Variants of a minibinder against flagellar protein FlaF

The target was the flagellar protein FlaF from Pseudomonadota.

Target sequence: MSPELQLQQARRRNEHGDDLMMAEVAQLDGIAAQLMRVQRHWHDDDRERQLAAALAASRSTWHAIQAALAEATLPLPLEVRQNLLILSVYAESKIGACEAAPDADTLGSLIALTRTLAGSLKEWREAA

Starting binder sequence: SELEVLARILREALEQTDDPDLIEALEELLEEVEDEIAKGTSPALIDDDLVTRTFALYIDVAIARFRKANQ

This is the structural model for those sequences.
């Protein structure tokens, strides 16, 4: 395989990885917005149902990101991926805490963790 | 402990930057984390602000390092 073809294929793989990362950012922003709506409406009659839906969406999104970080499908160095996996452990713990004992402050923590990852991936993408 | 993991990440970042503004921010946050460790703060009482600030600073360092390596 020629060096020119190898460079072209690498460029296309990098563009695909960047698109995947921005898709993950969009999903993180989406669940953060959903969680924030639950937080703003904490005392509504249907809060329990809305929180359960938001936490389920959060768990699904965070699990997909954990897989992407572990499988190196995102354009991030190994060291960075390993440390972001640690952040995902904190988020999973907060999801579990909200499920076990719903609390507006614990929900705020999950929102902050979710927005931190989204912001970090966005900053990385923009800097690359 | 969870606090010790944050301290490790901050020490790792300190070894990877020579930017004086980042060093100052990292040293300040590391001192806050080490103070919580010394107080024996329960993992259930860890301020989530410490977690989010740790990862935000870590990513700033990682971006700066990656950019320098690619120049």
């Amino acid at each position: 395989m020629s060096p020119e073809l190898q460079l072209q294929q690498a460029r296309r793989r990098n563009e695909h990885g960047d698109d995947l990362m921005m898709a993950e950012v969009a999903q993180l922003d989406g669940i953060a917005a959903q969680l924030m709506r639950v937080q703003r409406h904490w005392h509504d009659d249907d809060r329990e149902r809305q929180l359960a839906a938001a936490l389920a969406a959060s768990r699904s999104t965070w699990h997909a990101i954990q897989a992407a970080l572990a499988e190196a499908t995102l354009p991030l160095p190994l060291e960075v991926r390993q440390n972001l996996l640690i952040l995902s452990v904190y988020a999973e713990s907060k999801i579990g805490a909200c499920e076990a004992a719903p609390d507006a402050d614990t929900l705020g923590s999950l929102i902050a963790l979710t927005r931190t990852l989204a912001g970090s991936l966005k900053e990385w993408r923009e800097a690359a | 402990s969870e606090l010790e993991v944050l301290a490790r990440i901050l020490r790792e970042a300190l070894e990877q930057t020579d930017d004086p503004d980042l060093i100052e921010a990292l040293e300040e946050l590391l001192e806050e984390v080490e103070d919580e460790i010394a107080k024996g703060t329960s993992p259930a009482l860890i301020d989530d602000d410490l977690v989010t600030r740790t990862f935000a600073l870590y990513i700033d360092v990682a971006i700066a390092r990656f950019r320098k390596a690619n120049q």

Nothing was measured in the laboratory; all structures and effects on binding are a model's predictions.

1. E12Q/F55A. In the starting binder, Glu12 on helix 1 lay near the like-charged Glu79 of the target, while Phe55 on helix 3 packed against target Asn83, Ile86, Leu87 and Tyr90. Predicted binding was far weaker, and the starting design was kept. Gln12 formed a hydrogen bond to target Asn83, but Ala55 reached only Leu87. Removing a large ring from the middle of the interface was the likely cause, although the two mutations were not separated.

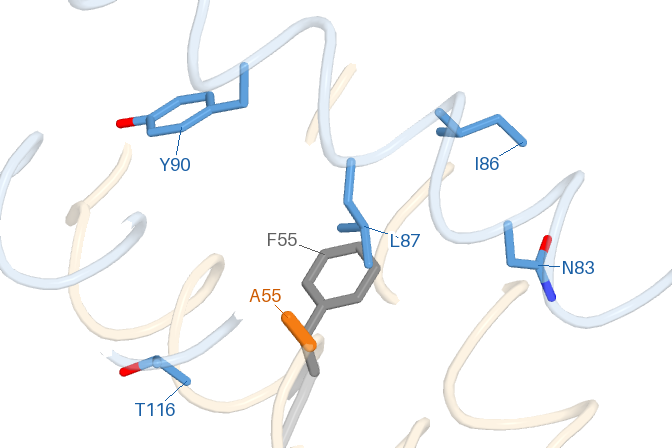
F55A beside target Asn83, Ile86, Leu87 and Tyr90, with the old side chain in gray, the new one in orange and target residues in blue. In every panel, a dashed line is a polar contact in that particular model; the text goes by what most predictions agree on, which may be fewer bonds.

2. E2W/D60H. The binder's Glu2, early in helix 1, rested on target Tyr90 and made a backbone hydrogen bond with it; Asp60 on helix 3 sat close to the target's acidic Glu123. Predicted affinity hardly moved, and neither mutation was kept. Trp2 covered target Ile86, Val89 and Tyr90, and His60 hydrogen-bonded to Glu123. However, binder Leu6 and Phe55 lost contact with target Tyr90, so gains and losses may have cancelled.

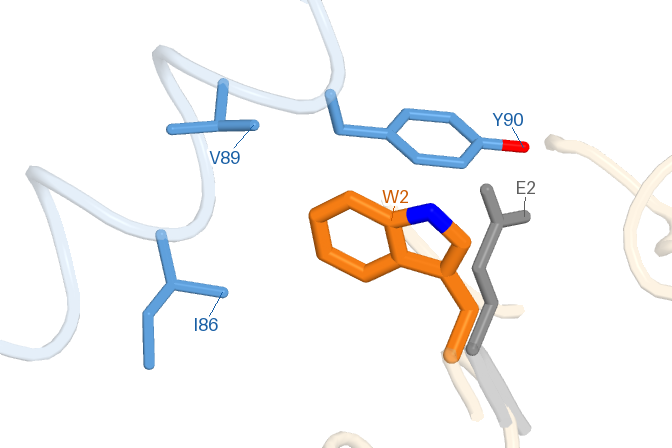
E2W with target Ile86, Val89 and Tyr90.

3. E2M/A56K. Binder Glu2, the partner of target Tyr90, was replaced along with Ala56 on helix 3, which only grazed target Thr116. This variant came out ahead in the prediction and became the best design so far. Met2 lay against Tyr90 and Lys56 against Thr116, while binder Asp48 gained a hydrogen bond to target Tyr90 and several packing contacts were traded. The longer side chain at 56 may have filled a gap, but the credit belongs to the pair.

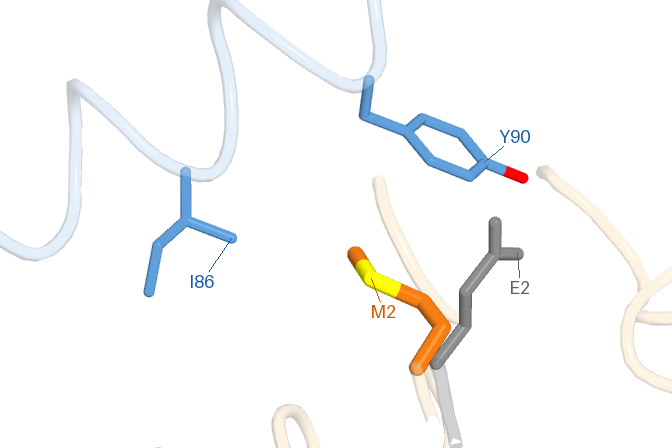
E2M with target Ile86 and Tyr90.

4. D47I/A62Q. On the binder's helix 3, Asp47 had no lasting contact with the target, and Ala62 touched target Trp124. Predicted affinity rose, and both mutations joined E2M/A56K in the best design so far. Gln62 spanned target Val80 and Trp124, whereas Ile47 just brushed target Tyr90. Binder Leu45 and Phe55 also picked up target Asp105 and Leu84, respectively. Fuller coverage of the nonpolar patch at Trp124 is a plausible reason, though removing the charge at 47 could also have helped.

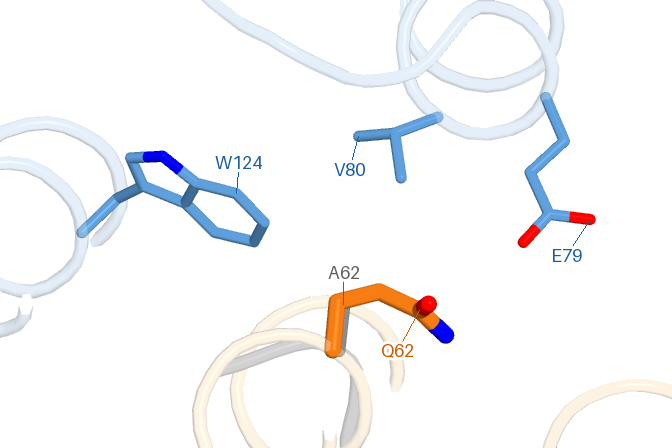
A62Q with target Glu79, Val80 and Trp124.

5. K56D/F66V. Binder Lys56 leaned on target Thr116, and Phe66, late in helix 3, on the target's last residues, Ala127 and Ala128. The calculation rated the variant level with the best design so far, which was retained. Asp56 scarcely reached Thr116, and Val66 settled against target Trp124 and Ala128. Neither a positive charge at 56 nor an aromatic ring at 66 appeared essential.

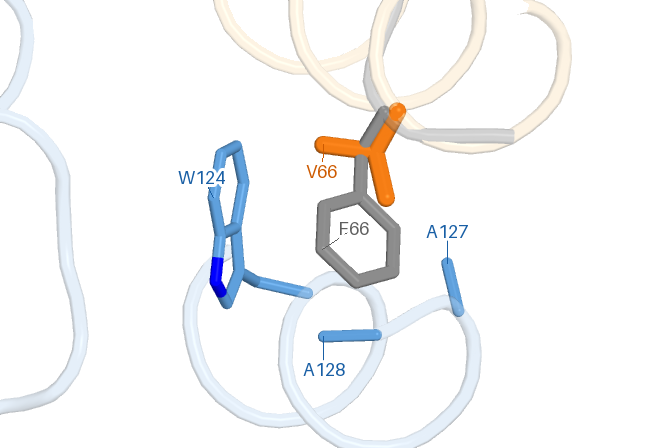
F66V with target Trp124, Ala127 and Ala128.

6. R8P/V51L. Arg8 on the binder's helix 1 hydrogen-bonded to target Asn83, and Val51 on helix 3 contacted target Tyr90 and Leu113. Predicted binding stayed about the same, so the variant was set aside. Pro8 made no steady contact, and Leu51 kept only Tyr90. Proline usually strains a helix, and the contacts do not explain why these losses cost so little.

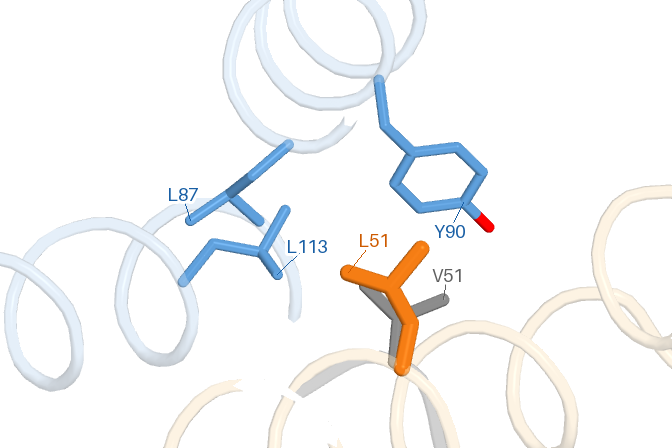
V51L with target Leu87, Tyr90 and Leu113.

7. Y58Q/I59M. On helix 3, binder Tyr58 packed against target Val80 and Asn83 and hydrogen-bonded to the latter; its neighbor Ile59 met target Leu84 and Ser120. There was no clear change in predicted affinity, and the pair was not adopted. Gln58 retained only packing against Asn83, while Met59 reached target Val80, Ser120 and Trp124, and binder Gln62 lost Trp124. The flexible methionine may have made up for the missing ring.

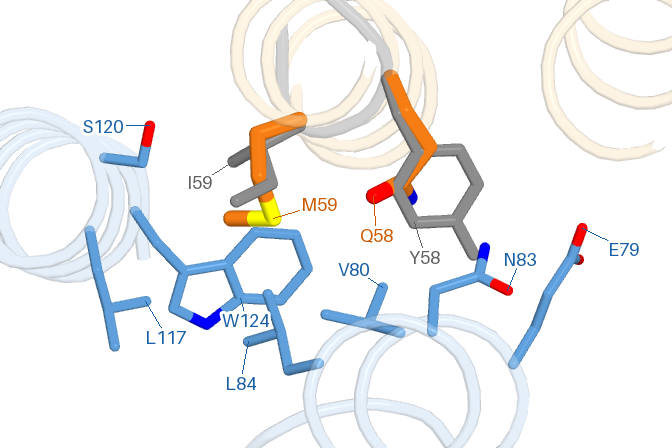
Y58Q/I59M with target Val80, Asn83, Leu84, Ser120 and Trp124.

8. R8K/L45F. The binder's Arg8 had its hydrogen bond to target Asn83, and Leu45, early in helix 3, touched target Asp105. The variant came out even in the prediction and was not carried forward. Lys8 found no lasting partner, and Phe45 only skimmed target Ser109. Both original contacts disappeared without evident cost, suggesting that they contributed little.

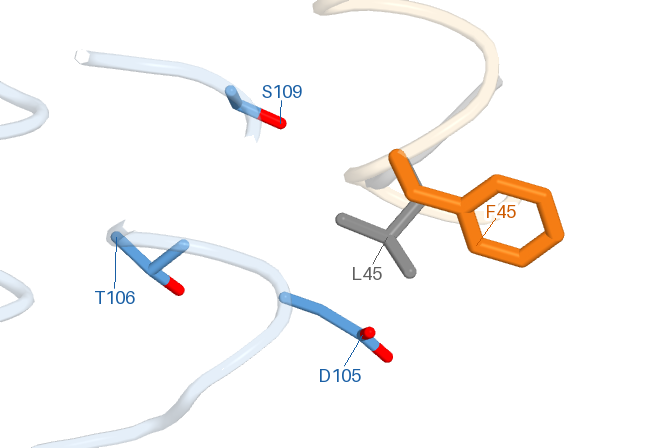
L45F with target Asp105, Thr106 and Ser109.

9. T52V/F55Y. Midway along helix 3, binder Thr52 sat against target Ala112 and Thr116, and Phe55 against target Asn83, Leu84, Ile86 and Leu87. Predicted affinity was essentially unchanged, and the best design so far stood. Val52 held only Ala112. Tyr55 kept three of the four packing partners, losing Ile86, and added a hydrogen bond to the backbone of Asn83. Unlike alanine in variant 1, tyrosine preserved the aromatic bulk, which is probably why it was tolerated.

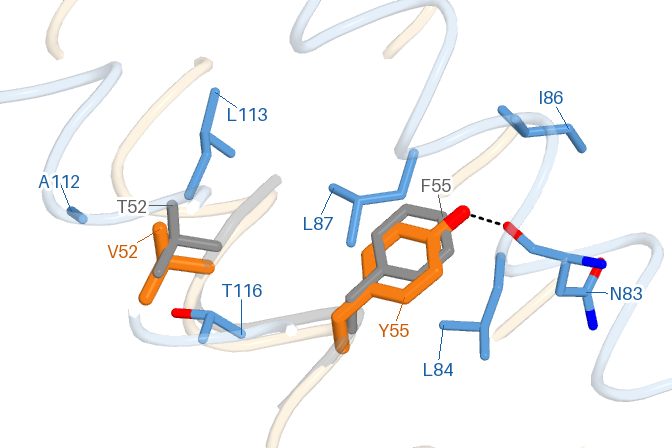
T52V/F55Y with target Asn83, Leu84, Ile86, Leu87, Ala112 and Thr116.

10. L45F/D48K. Binder Leu45 touched target Asp105. One turn along helix 3, Asp48 formed a salt bridge with target Lys94 and hydrogen bonds with target Tyr90 and Ser109. The calculation strongly disfavored this variant, and it was dropped. The binder could not be placed reliably, so no new contacts could be assigned. Since L45F had been tolerated in variant 8, the likelier cause was the charge reversal at 48, which would set a lysine against the target's Lys94.

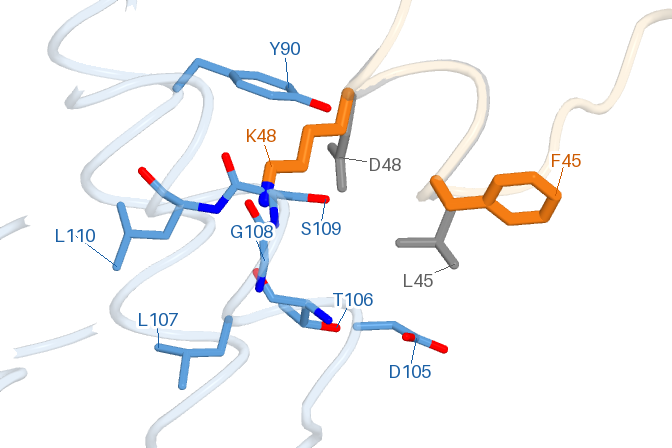
L45F/D48K laid onto the earlier design's pose, with target Tyr90, Asp105, Thr106 and Ser109.

11. Q16F/D48H. Gln16 on the binder's helix 1 made only glancing contact with target Glu79, while Asp48 linked target Tyr90, Lys94 and Ser109. Predicted affinity fell sharply, and the mutations were discarded. The binder shifted on the target, and neither Phe16 nor His48 held a steady contact. Together with variant 10, this pointed to the Asp48 carboxylate as an anchor that a larger, mostly neutral ring could not replace, though Q16F may have contributed.

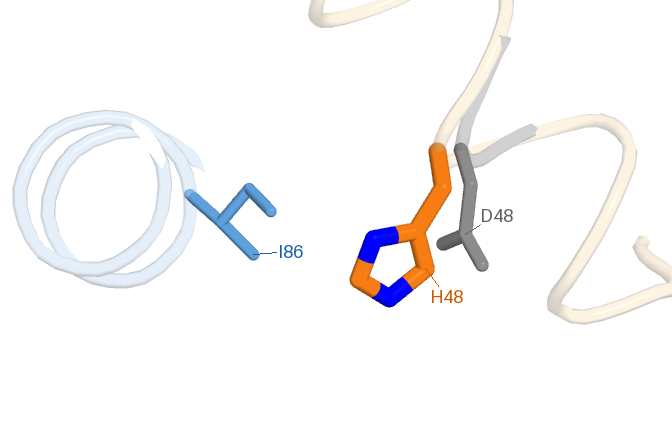
D48H with target Ile86, the old binder laid onto the new pose.

12. K56M/R65K. Binder Lys56 rested on target Thr116, and Arg65, further along helix 3, formed a salt bridge with target Glu79. The variant finished neither ahead nor behind in the prediction and was not kept. Met56 and Lys65 made only faint contact with those partners, while binder Met2 gained target Ile86. The salt bridge seemed dispensable, perhaps because water competes well for charges at the edge of an interface.

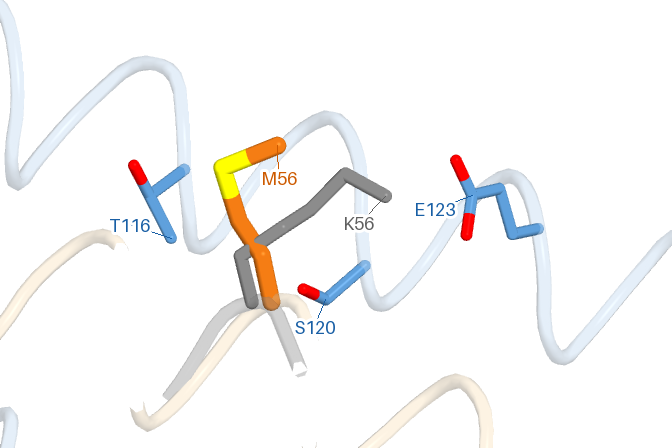
K56M with target Thr116, Ser120 and Glu123.

13. F55V/D60P. The ring of binder Phe55 lay among target Asn83, Leu84, Ile86 and Leu87, and Asp60 faced the like charge of target Glu123. Predicted binding was weaker, leaving the best design so far in place. Val55 touched only target Thr116, Pro60 had no steady partner, and binder Val5 lost target Ile86. Valine was probably too short to stand in for the ring, and a proline within helix 3 may have added to the penalty.

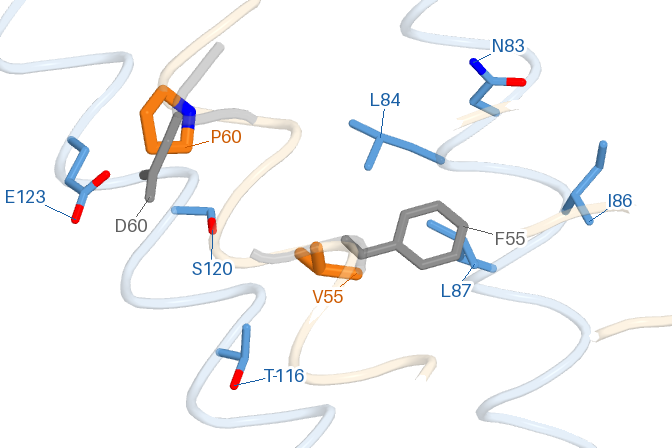
F55V/D60P with target Asn83, Leu84, Ile86, Leu87, Thr116 and Glu123.

14. E12K/Q62M. In the best design so far, Glu12 hydrogen-bonded to target Asn83, and Gln62 covered target Val80 and Trp124. Predicted affinity held steady, and neither mutation was adopted. Lys12 exchanged the hydrogen bond for a salt bridge with target Glu79, and Met62 kept both of the glutamine's partners. This suggested that reach mattered more at position 62 than the amide group.

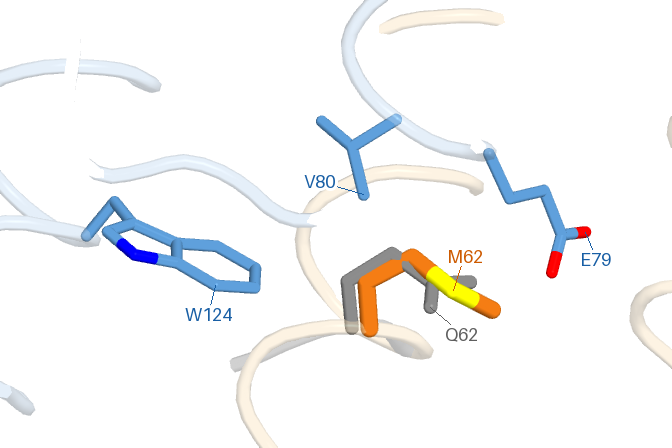
Q62M with target Glu79, Val80 and Trp124.

15. L45A/Y58F. Binder Leu45 contacted target Asp105, and Tyr58 lay on target Val80 and Asn83, with a hydrogen bond to Asn83. The calculation showed no real preference, so the earlier residues stayed. Ala45 no longer reached the target, while Phe58 preserved the packing without the hydrogen bond. The tyrosine hydroxyl and the leucine side chain both appeared to add little.

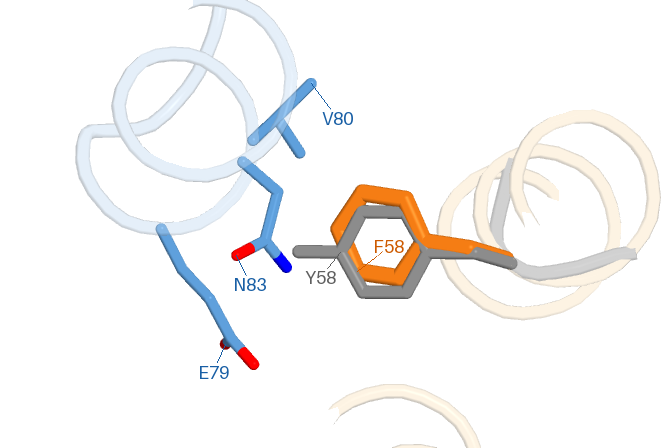
Y58F with target Glu79, Val80 and Asn83.

16. I9S/V51Y. Ile9 on the binder's helix 1 packed against target Asn83, and Val51 on helix 3 against target Tyr90 and Leu113. Predicted affinity was much lower, and the variant was rejected. Ser9 lost contact, and Tyr51 met target Leu87 and Tyr90. Helix 3 gained some contacts, but binder Met2, Val5 and Phe55 came away from target Tyr90, Ile86 and Asn83, respectively. The bulky tyrosine may have wedged helix 1 away, or the small, polar serine may have left that helix poorly supported.

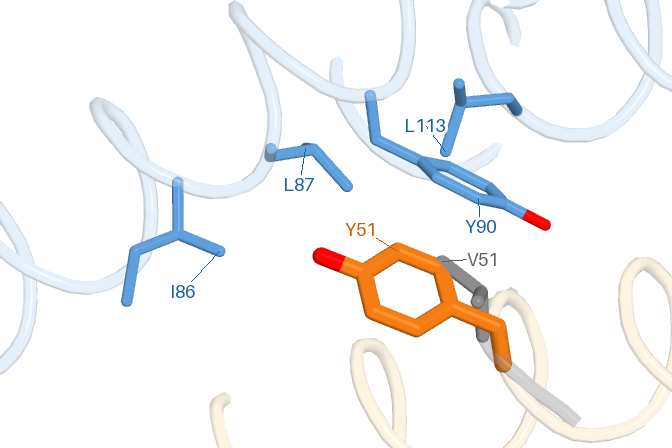
V51Y with target Ile86, Leu87, Tyr90 and Leu113.

17. L45H/T52D. The binder's Leu45 adjoined target Asp105, and its Thr52 touched target Ala112 and Thr116. Predicted binding was comparable to that of the best design so far, which remained in place. His45 had no stable contact, while Asp52 stayed on Ala112 and hydrogen-bonded to Thr116. With valine also tolerated in variant 9, position 52 seemed to accept small side chains, whether polar or not.

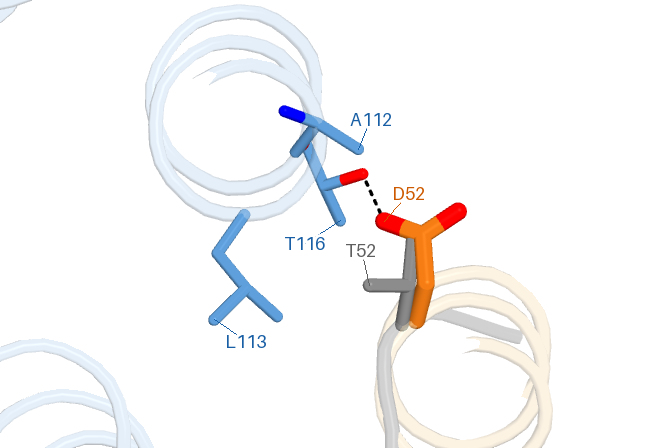
T52D with target Ala112, Leu113 and Thr116.

18. M2L/E12N. On helix 1, binder Met2 lay against target Tyr90, and Glu12 hydrogen-bonded to target Asn83. The prediction was close to a tie, and the mutations were not taken up. Leu2 maintained the Tyr90 contact, whereas Asn12 merely grazed target Glu79. Leucine probably offered the tyrosine ring much the same nonpolar surface as methionine, and the hydrogen bond from position 12 again looked optional.

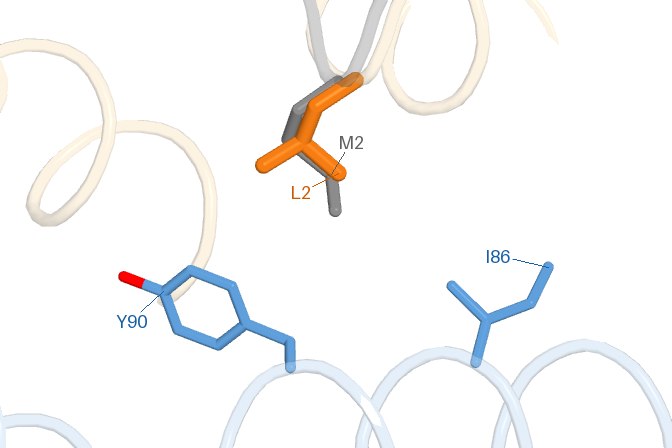
M2L with target Ile86 and Tyr90.

The best design overall was variant 4, carrying E2M/D47I/A56K/A62Q. Its predicted binding was far stronger than that of the starting design, and its interface was modelled with confidence.

Final binder sequence: SMLEVLARILREALEQTDDPDLIEALEELLEEVEDEIAKGTSPALIIDDLVTRTFKLYIDVQIARFRKANQ

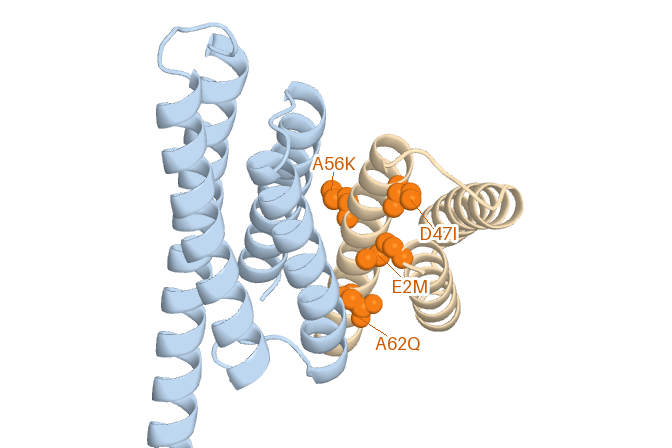
The whole final complex, with the target in pale blue, the binder in pale orange and side chains that differ from the start as orange spheres.

Against FlaF, the predictions favored a binder with two anchors on helix 3, both inferred from paired mutations. One was an aspartate at 48, engaging target Lys94, Tyr90 and Ser109. The other was an aromatic ring at 55, phenylalanine or tyrosine, against target Asn83, Leu84 and Leu87.

Around these, the favored binder had methionine or leucine at 2 and valine or leucine at 51 on target Tyr90, isoleucine at 9 by target Asn83, and glutamine or methionine at 62 across target Val80 and Trp124. Binder Ile47 and Lys56 arrived in favored pairs, but their own contributions were unresolved. Binder positions 8, 12, 45, 52, 56, 58, 59, 65 and 66 accepted substitutions, and new polar contacts there brought no clear predicted gain. The changes to avoid were those in the disfavored variants: lysine or histidine at 48, a small side chain at 55 (with or without proline at 60), and serine at 9 combined with tyrosine at 51.